# Fitting an antibody to thioredoxin

The target is a thioredoxin from Tritrichomonadida, a member of a family of small proteins that reduce disulfide bonds. The site spans a loop bearing tryptophan and cysteine, the helix that follows it, and neighboring stretches of the surface.

Target sequence: MSASNILVFKGDKEALTQQVISAGGLVVVDFHASWCPSCRKLAQSLPKIANEYPNVLFLKSDVDEAKDLAAAFSISSIPHCKFFKVGDDKQLNELGSVTGANNTQIYQKLKDFA

The binder is an antibody Fv, and it starts as: VH: EVQLVESGGGLVQPGGSLRLSCAASGFTISGGSMHWVRQAPGKGLEWLGEIFIEQNSIDYADSVKGRFTISADTSKNTAYLQMNSLRAEDTAVYYCARFDEPSIRELKSYWGQGTLVTVSS VL: DIQMTQSPSSLSASVGDRVTITCRASQDVKKGLAWYQQKPGKAPKLLIYSISKLQSGVPSRFSGSGSGTDFTLTISSLQPEDFATYYCQQLYSYILTFGQGTKVEIK

Structure prediction before any mutation:
Amino acid sequence: MSASNILVFKGDKEALTQQVISAGGLVVVDFHASWCPSCRKLAQSLPKIANEYPNVLFLKSDVDEAKDLAAAFSISSIPHCKFFKVGDDKQLNELGSVTGANNTQIYQKLKDFA
Amino acid sequence: EVQLVESGGGLVQPGGSLRLSCAASGFTISGGSMHWVRQAPGKGLEWLGEIFIEQNSIDYADSVKGRFTISADTSKNTAYLQMNSLRAEDTAVYYCARFDEPSIRELKSYWGQGTLVTVSS
Amino acid sequence: DIQMTQSPSSLSASVGDRVTITCRASQDVKKGLAWYQQKPGKAPKLLIYSISKLQSGVPSRFSGSGSGTDFTLTISSLQPEDFATYYCQQLYSYILTFGQGTKVEIK
């Protein structure tokens, strides 16, 4: 299954900030790699999650392809989801994160921040 | 030290059943997935399936779907392979395996020693 | 399912030889490609993942290359401990699959 609010994102932190400004709400970044078995399990469940939260933008960032973004957020494990909004100052606010393909925790963060 | 130990292999008649265990130490199985792989004598590796415990997600290869069941008991830190309706072609060494992603640049795999299942009349 | 086809199924080589093993996927697997070494009576050992990334402790004579559907494992100068069977595996799908293996034997 696919969802229209899941996009592949290849930009750096500055591009992410603009994407979150443009979205106007909660943005979730899924840091992953194509060789990562746990990442594939999250990718399998993500479309259902995204369809339940259609006003949230989900961005998939491959840590092997978008190395600058992974470095900017000091990503040390995958899969890793970070939850963002922009503040009044137009800067990224990291609201929380989930390590691993933990759907329960992802749903909890969505309820808290969406 | 990460360790996986398979047990429960042996000789079984066609149509019979057998349950294999994969006892894990050095990590908690609840935090990821456990895989089963078999290797028939003189043949290659065949992935059989996986249980992804946090999502309660189980996937099977077509060759064993409907006959084999993968489960886990997190209180015993053990994964299981229940094999039913066994056939001669199920004769193999059965391995359990674990993949970990300890960093964004590293994939680790851990394998047990294997346990032999012989299906013969 | 994604089929993985290895070539050759076996080869004979001498110490010091350059050995090349190929693996073809029935569809694009992105960077979800790994290589394993297996010696008789032992479990497989992960050598390479993400097409070309060597596991810690794997000698630099091993290298991986390729993209999309076509991949290669190369041993630049074969050593006595390298006589084994080698498998590719795709990690892209939620149904994982191995190639059928390539046995590397002493000539």

Binder residues carry H: for the heavy chain or L: for the light chain, and target residues have no prefix. Numbering runs sequentially along each chain, without an antibody scheme. All structures and binding effects here are computed, not measured, and may be mistaken.

In the starting model, the CDR-H2 loop surrounds K41, CDR-H3 reaches across P37, and both chains meet at W35. Each variant is built from and compared with the reference, meaning the best design so far.

## Around K41, P37 and the W35 loop

The variant with H:S57N and H:D59W is predicted to be a weaker binder than the reference. Both original residues engage K41, H:S57 by a hydrogen bond and H:D59 by a salt bridge. The variant cannot be placed reliably on the target, so its contacts are unknown. Trading the lysine's charged partner for a bulky ring is a plausible cost, though either edit could be responsible.

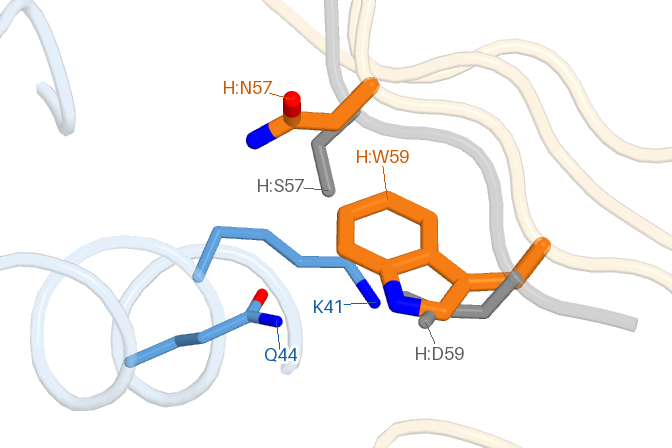
H:D59W and H:S57N beside K41 and Q44, with old side chains in gray, new ones in orange and target residues in blue. Only one of the repeated predictions is pictured each time, with dashes for its possible hydrogen bonds; some don't hold up in repeat predictions, and the text doesn't count them.

With H:L107F and L:K30R, the modelled hold on the target is looser than the reference's. H:L107 rests against W35 and P37, while L:K30 only grazes S34. No dependable structure emerges for the new complex. Phenylalanine is hydrophobic too, but its broad, rigid ring may not fit where leucine does.

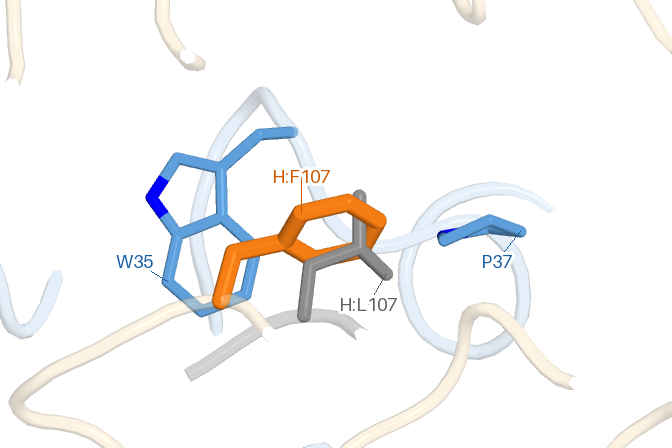
H:L107F beside W35 and P37.

For H:E101T with H:L107R, the computed verdict is strongly detrimental. In the reference, H:E101 lies against C36 and P37 and hydrogen bonds to the backbone and side chain of S38. The variant's placement is uncertain, but threonine is probably too short to reach as glutamate does, and arginine brings a charge to leucine's nonpolar patch on W35 and P37.

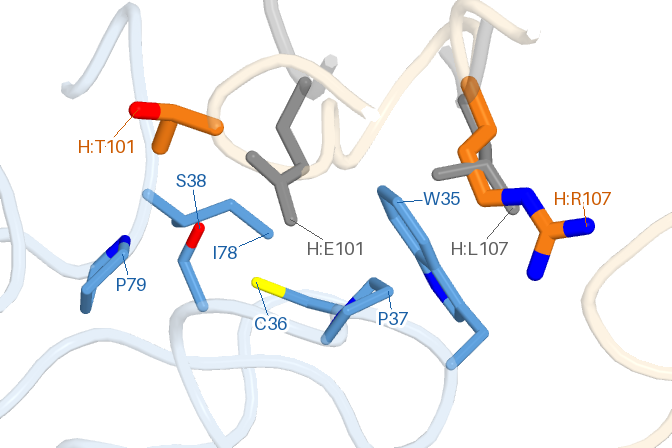
H:E101T and H:L107R laid onto the reference's pose, with W35, C36, P37, S38, I78 and P79.

Making L:K30R alone would probably leave binding untouched. Lysine and arginine both merely brush S34 from CDR-L1, and the charge stays the same. This suggests that H:L107F is the costly half of the earlier pair. The starting design remains the reference.

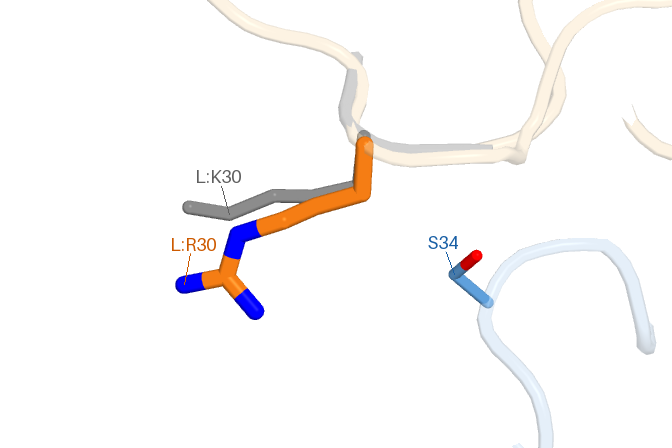
L:K30R beside S34.

H:S33L is predicted to favor complex formation. The serine, in CDR-H1, has no lasting contact with the target, whereas leucine reaches P37 and K41. Its branched side chain likely fills space beside the proline ring and the lysine's hydrocarbon stem, outweighing a lost contact between H:F52 and S38. This variant becomes the reference.

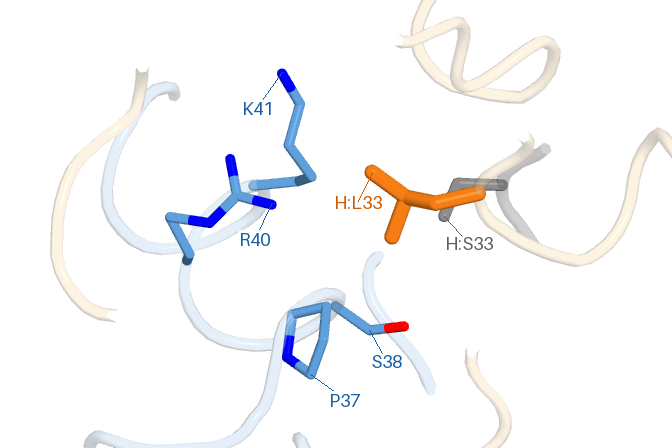
H:S33L with P37, S38, R40 and K41.

The variant combining H:L33F and H:L107R is expected to be a far weaker binder than the reference. The two leucines share P37, with H:L33 also meeting K41 and H:L107 meeting W35. The model gives no trustworthy arrangement for their replacements. H:L107R now appears in two large losses, which makes it suspect, but crowding by phenylalanine could also contribute.

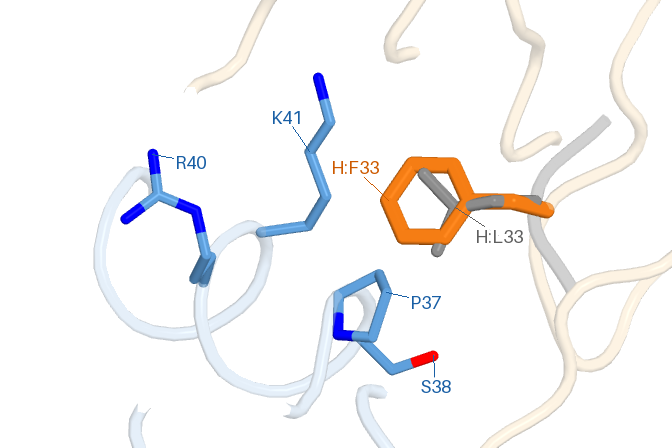
H:L33F with P37, S38, R40 and K41.

Judged against the reference, H:E101R with L:S50L gives a looser predicted hold. Arginine gives up glutamate's hydrogen bonds to S38, lying instead along W35, C36 and I78 and forming a salt bridge with D64. In CDR-L2, L:L50 keeps serine's contact with W35 and also reaches D64.

The neighbors shift too. L:A34 gains W35 and L:L91 gains P37, but H:F99 and H:L107 leave P37, and L:K53 loses its own bridge to D64. The new contacts apparently fail to repay those lost, and neither edit is kept.

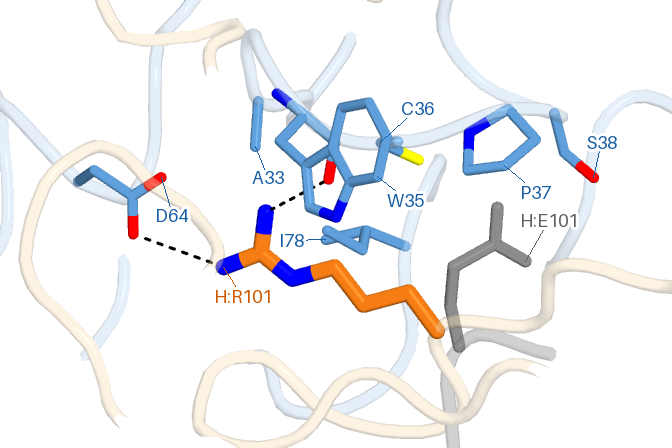
H:E101R among A33, W35, C36, P37, S38, D64 and I78.

## The second CDR of each chain

For L:Q55A, the computed verdict is inconsequential. Neither glutamine nor alanine keeps in touch with the target from this CDR-L2 position. The backbone hydrogen bond from L:K31 to S34 disappears without evident cost, and the reference stays as it is.

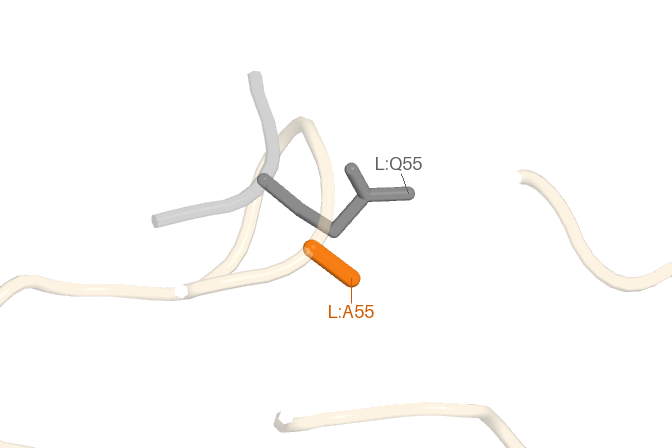
L:Q55A, with no target residue near enough to draw.

Introducing H:I53P would probably leave binding as it is, too. Although it adjoins H:F52 in CDR-H2, this position makes no steady contact with either side chain. The loop seems to tolerate proline's constrained backbone, but the edit is not carried forward.

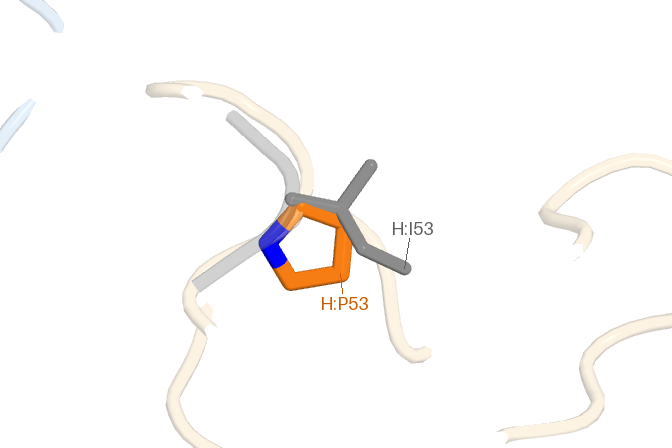
H:I53P, with no target residue near enough to draw.

## From the K41 helix to N103

Together, H:L33P and H:D59G are predicted to strongly disfavor complex formation. Proline touches P37 and S38, where leucine touches P37 and K41, and glycine has no side chain to replace aspartate's salt bridge. Both edits thus withdraw a partner from K41, a plausible reason for the drop.

Elsewhere, H:F52 regains S38, and H:D100 meets P37 and hydrogen bonds to the S38 backbone. Against that, H:E50 loses a salt bridge with R40, H:Q55 its packing against N103, and H:F99 its contact with P37. The reference keeps its leucine and aspartate.

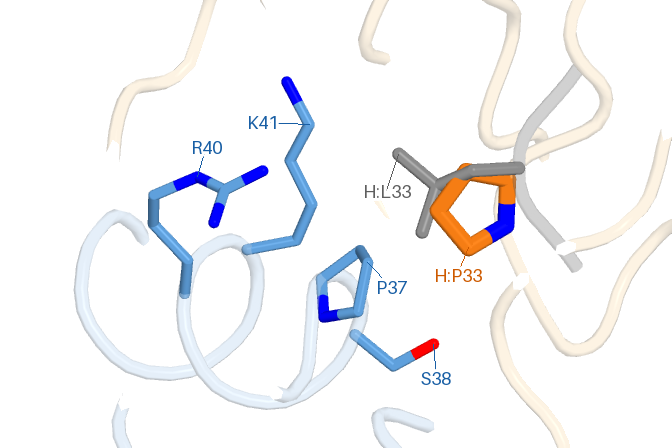
H:L33P with P37, S38, R40 and K41.

The variant with H:Q55N and L:K31R is modelled as a stronger binder than the reference. H:Q55 lies against K41 and N103 and hydrogen bonds to N103 and the A101 backbone. The shorter asparagine leaves K41, stays against N103 and bonds to the backbones of both A101 and N103. Nearby, H:S57 gains a hydrogen bond to Q44.

In CDR-L1, L:R31 preserves the backbone hydrogen bond to S34 and adds contact with D64, an agreeable neighbor for a positive side chain. Either edit or both could supply the gain, and both enter the reference.

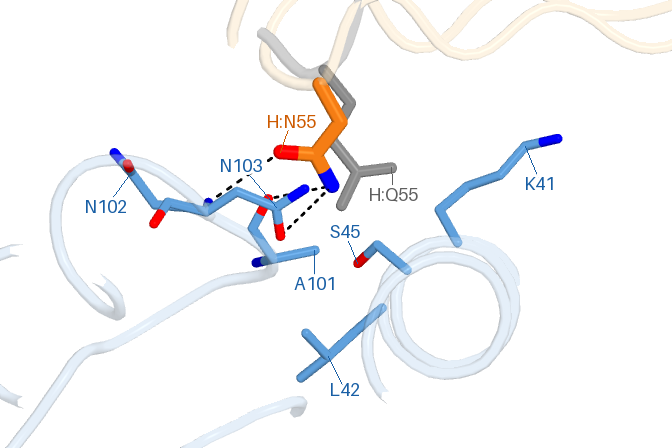
H:Q55N with K41, L42, S45, A101, N102 and N103.

With H:N55D and L:Y49R, the predicted hold is far looser than the reference's. Aspartate loses asparagine's backbone hydrogen bonds and scarcely reaches N103. The two are alike in shape, but aspartate lacks the amide group that can donate to a backbone carbonyl.

At the framework position, arginine still lies against W35, though without tyrosine's aromatic ring. H:S57 and H:D59 also lose hydrogen bonds to Q44, and H:E101 slips off P37. The damage cannot be assigned to one edit, and both are dropped.

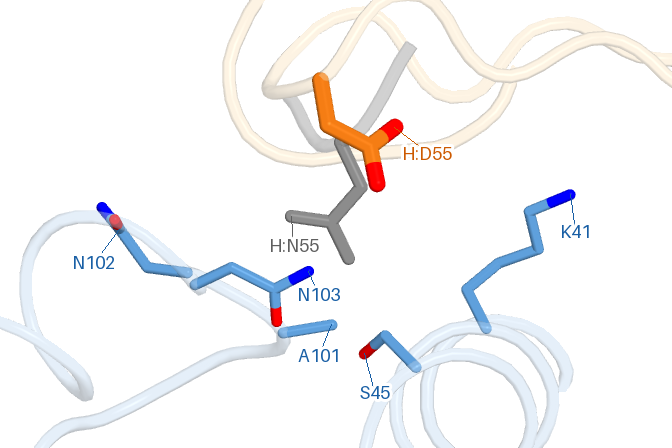
H:N55D with K41, S45, A101, N102 and N103.

## The rim at N102, S34 and D64

For H:E54I with H:R105D, the computed verdict is beneficial. In CDR-H2, isoleucine stays against N102 but gives up glutamate's hydrogen bond to it. In CDR-H3, an arginine that skims W35 becomes an aspartate close to D64, where like charges should repel. H:F52 picks up S38 as H:L33 loses touch with it. These contacts do not explain the improvement, but the pair becomes part of the reference.

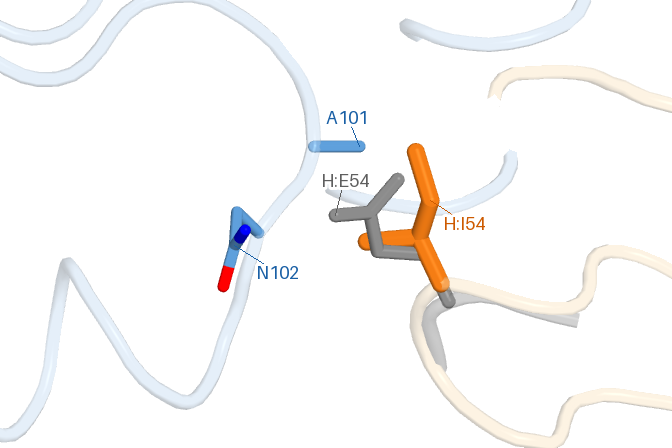
H:E54I beside A101 and N102.

Made on this reference, L:K30R would probably leave binding unchanged. Lysine now sits against S34, and arginine does the same. As before, the larger charged group finds no additional partner, and the lysine stays.

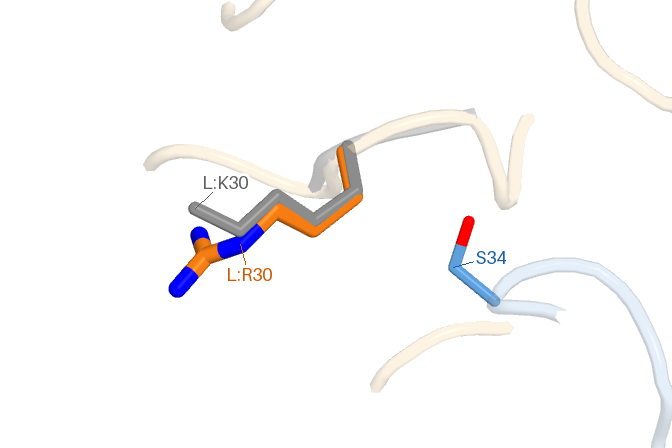
L:K30R beside S34.

H:F99Y with L:K53R is expected to leave complex formation unaffected. In CDR-H3, tyrosine covers P37 just as phenylalanine does. In CDR-L2, arginine loses lysine's salt bridge with D64 and only brushes D64 and W35. H:F52 leaves S38, while H:D105 is no longer close to the negative charge of D64. Losses and relief may cancel, and neither edit is kept.

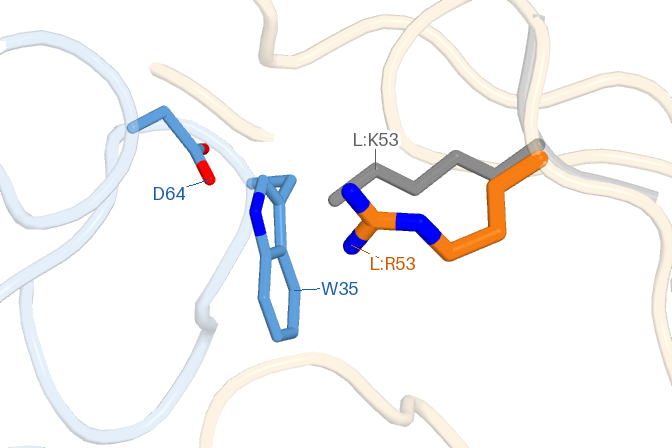
L:K53R beside W35 and D64.

## The whole interface

The best design overall carries H:S33L, H:E54I, H:Q55N, H:R105D and L:K31R. It is predicted to bind far better than the starting design, and its interface is modelled with confidence.

Final sequence: VH: EVQLVESGGGLVQPGGSLRLSCAASGFTISGGLMHWVRQAPGKGLEWLGEIFIINNSIDYADSVKGRFTISADTSKNTAYLQMNSLRAEDTAVYYCARFDEPSIDELKSYWGQGTLVTVSS VL: DIQMTQSPSSLSASVGDRVTITCRASQDVKRGLAWYQQKPGKAPKLLIYSISKLQSGVPSRFSGSGSGTDFTLTISSLQPEDFATYYCQQLYSYILTFGQGTKVEIK

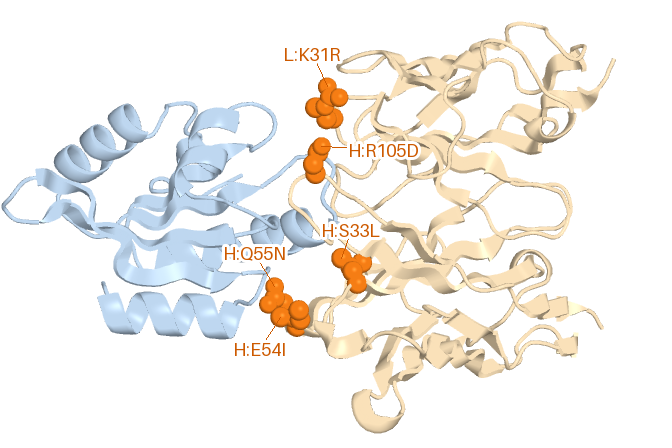
The final complex, with the target in pale blue, the binder in pale orange and side chains that differ from the start as orange spheres.

The predictions favor a close-fitting nonpolar cover for W35 and P37. Leucine suits H:33, the only position where a lone edit gives a gain, and H:107. An aromatic ring at H:99 meets P37, and L:Y49 meets W35. H:I104, never edited, extends this surface to V63, I75 and S76.

Around that center, they favor matched polar partners: acidic H:E50 for R40 and K41, acidic H:D59 for K41, glutamate at H:101 for S38, and a short neutral amide at H:55 for the backbone of A101 and N103. Arginine at L:31 is supported only together with that amide, and isoleucine at H:54 only together with aspartate at H:105.

The modelled losses all come from paired edits, so the warnings are less certain. They argue against stripping K41 of its partners, giving up the hydrogen bonds at H:55 or H:101, putting phenylalanine in place of either leucine, and bringing arginine to W35 from H:107 or L:49. Edits away from the target, or a swap of lysine for arginine at L:30, are predicted to change little.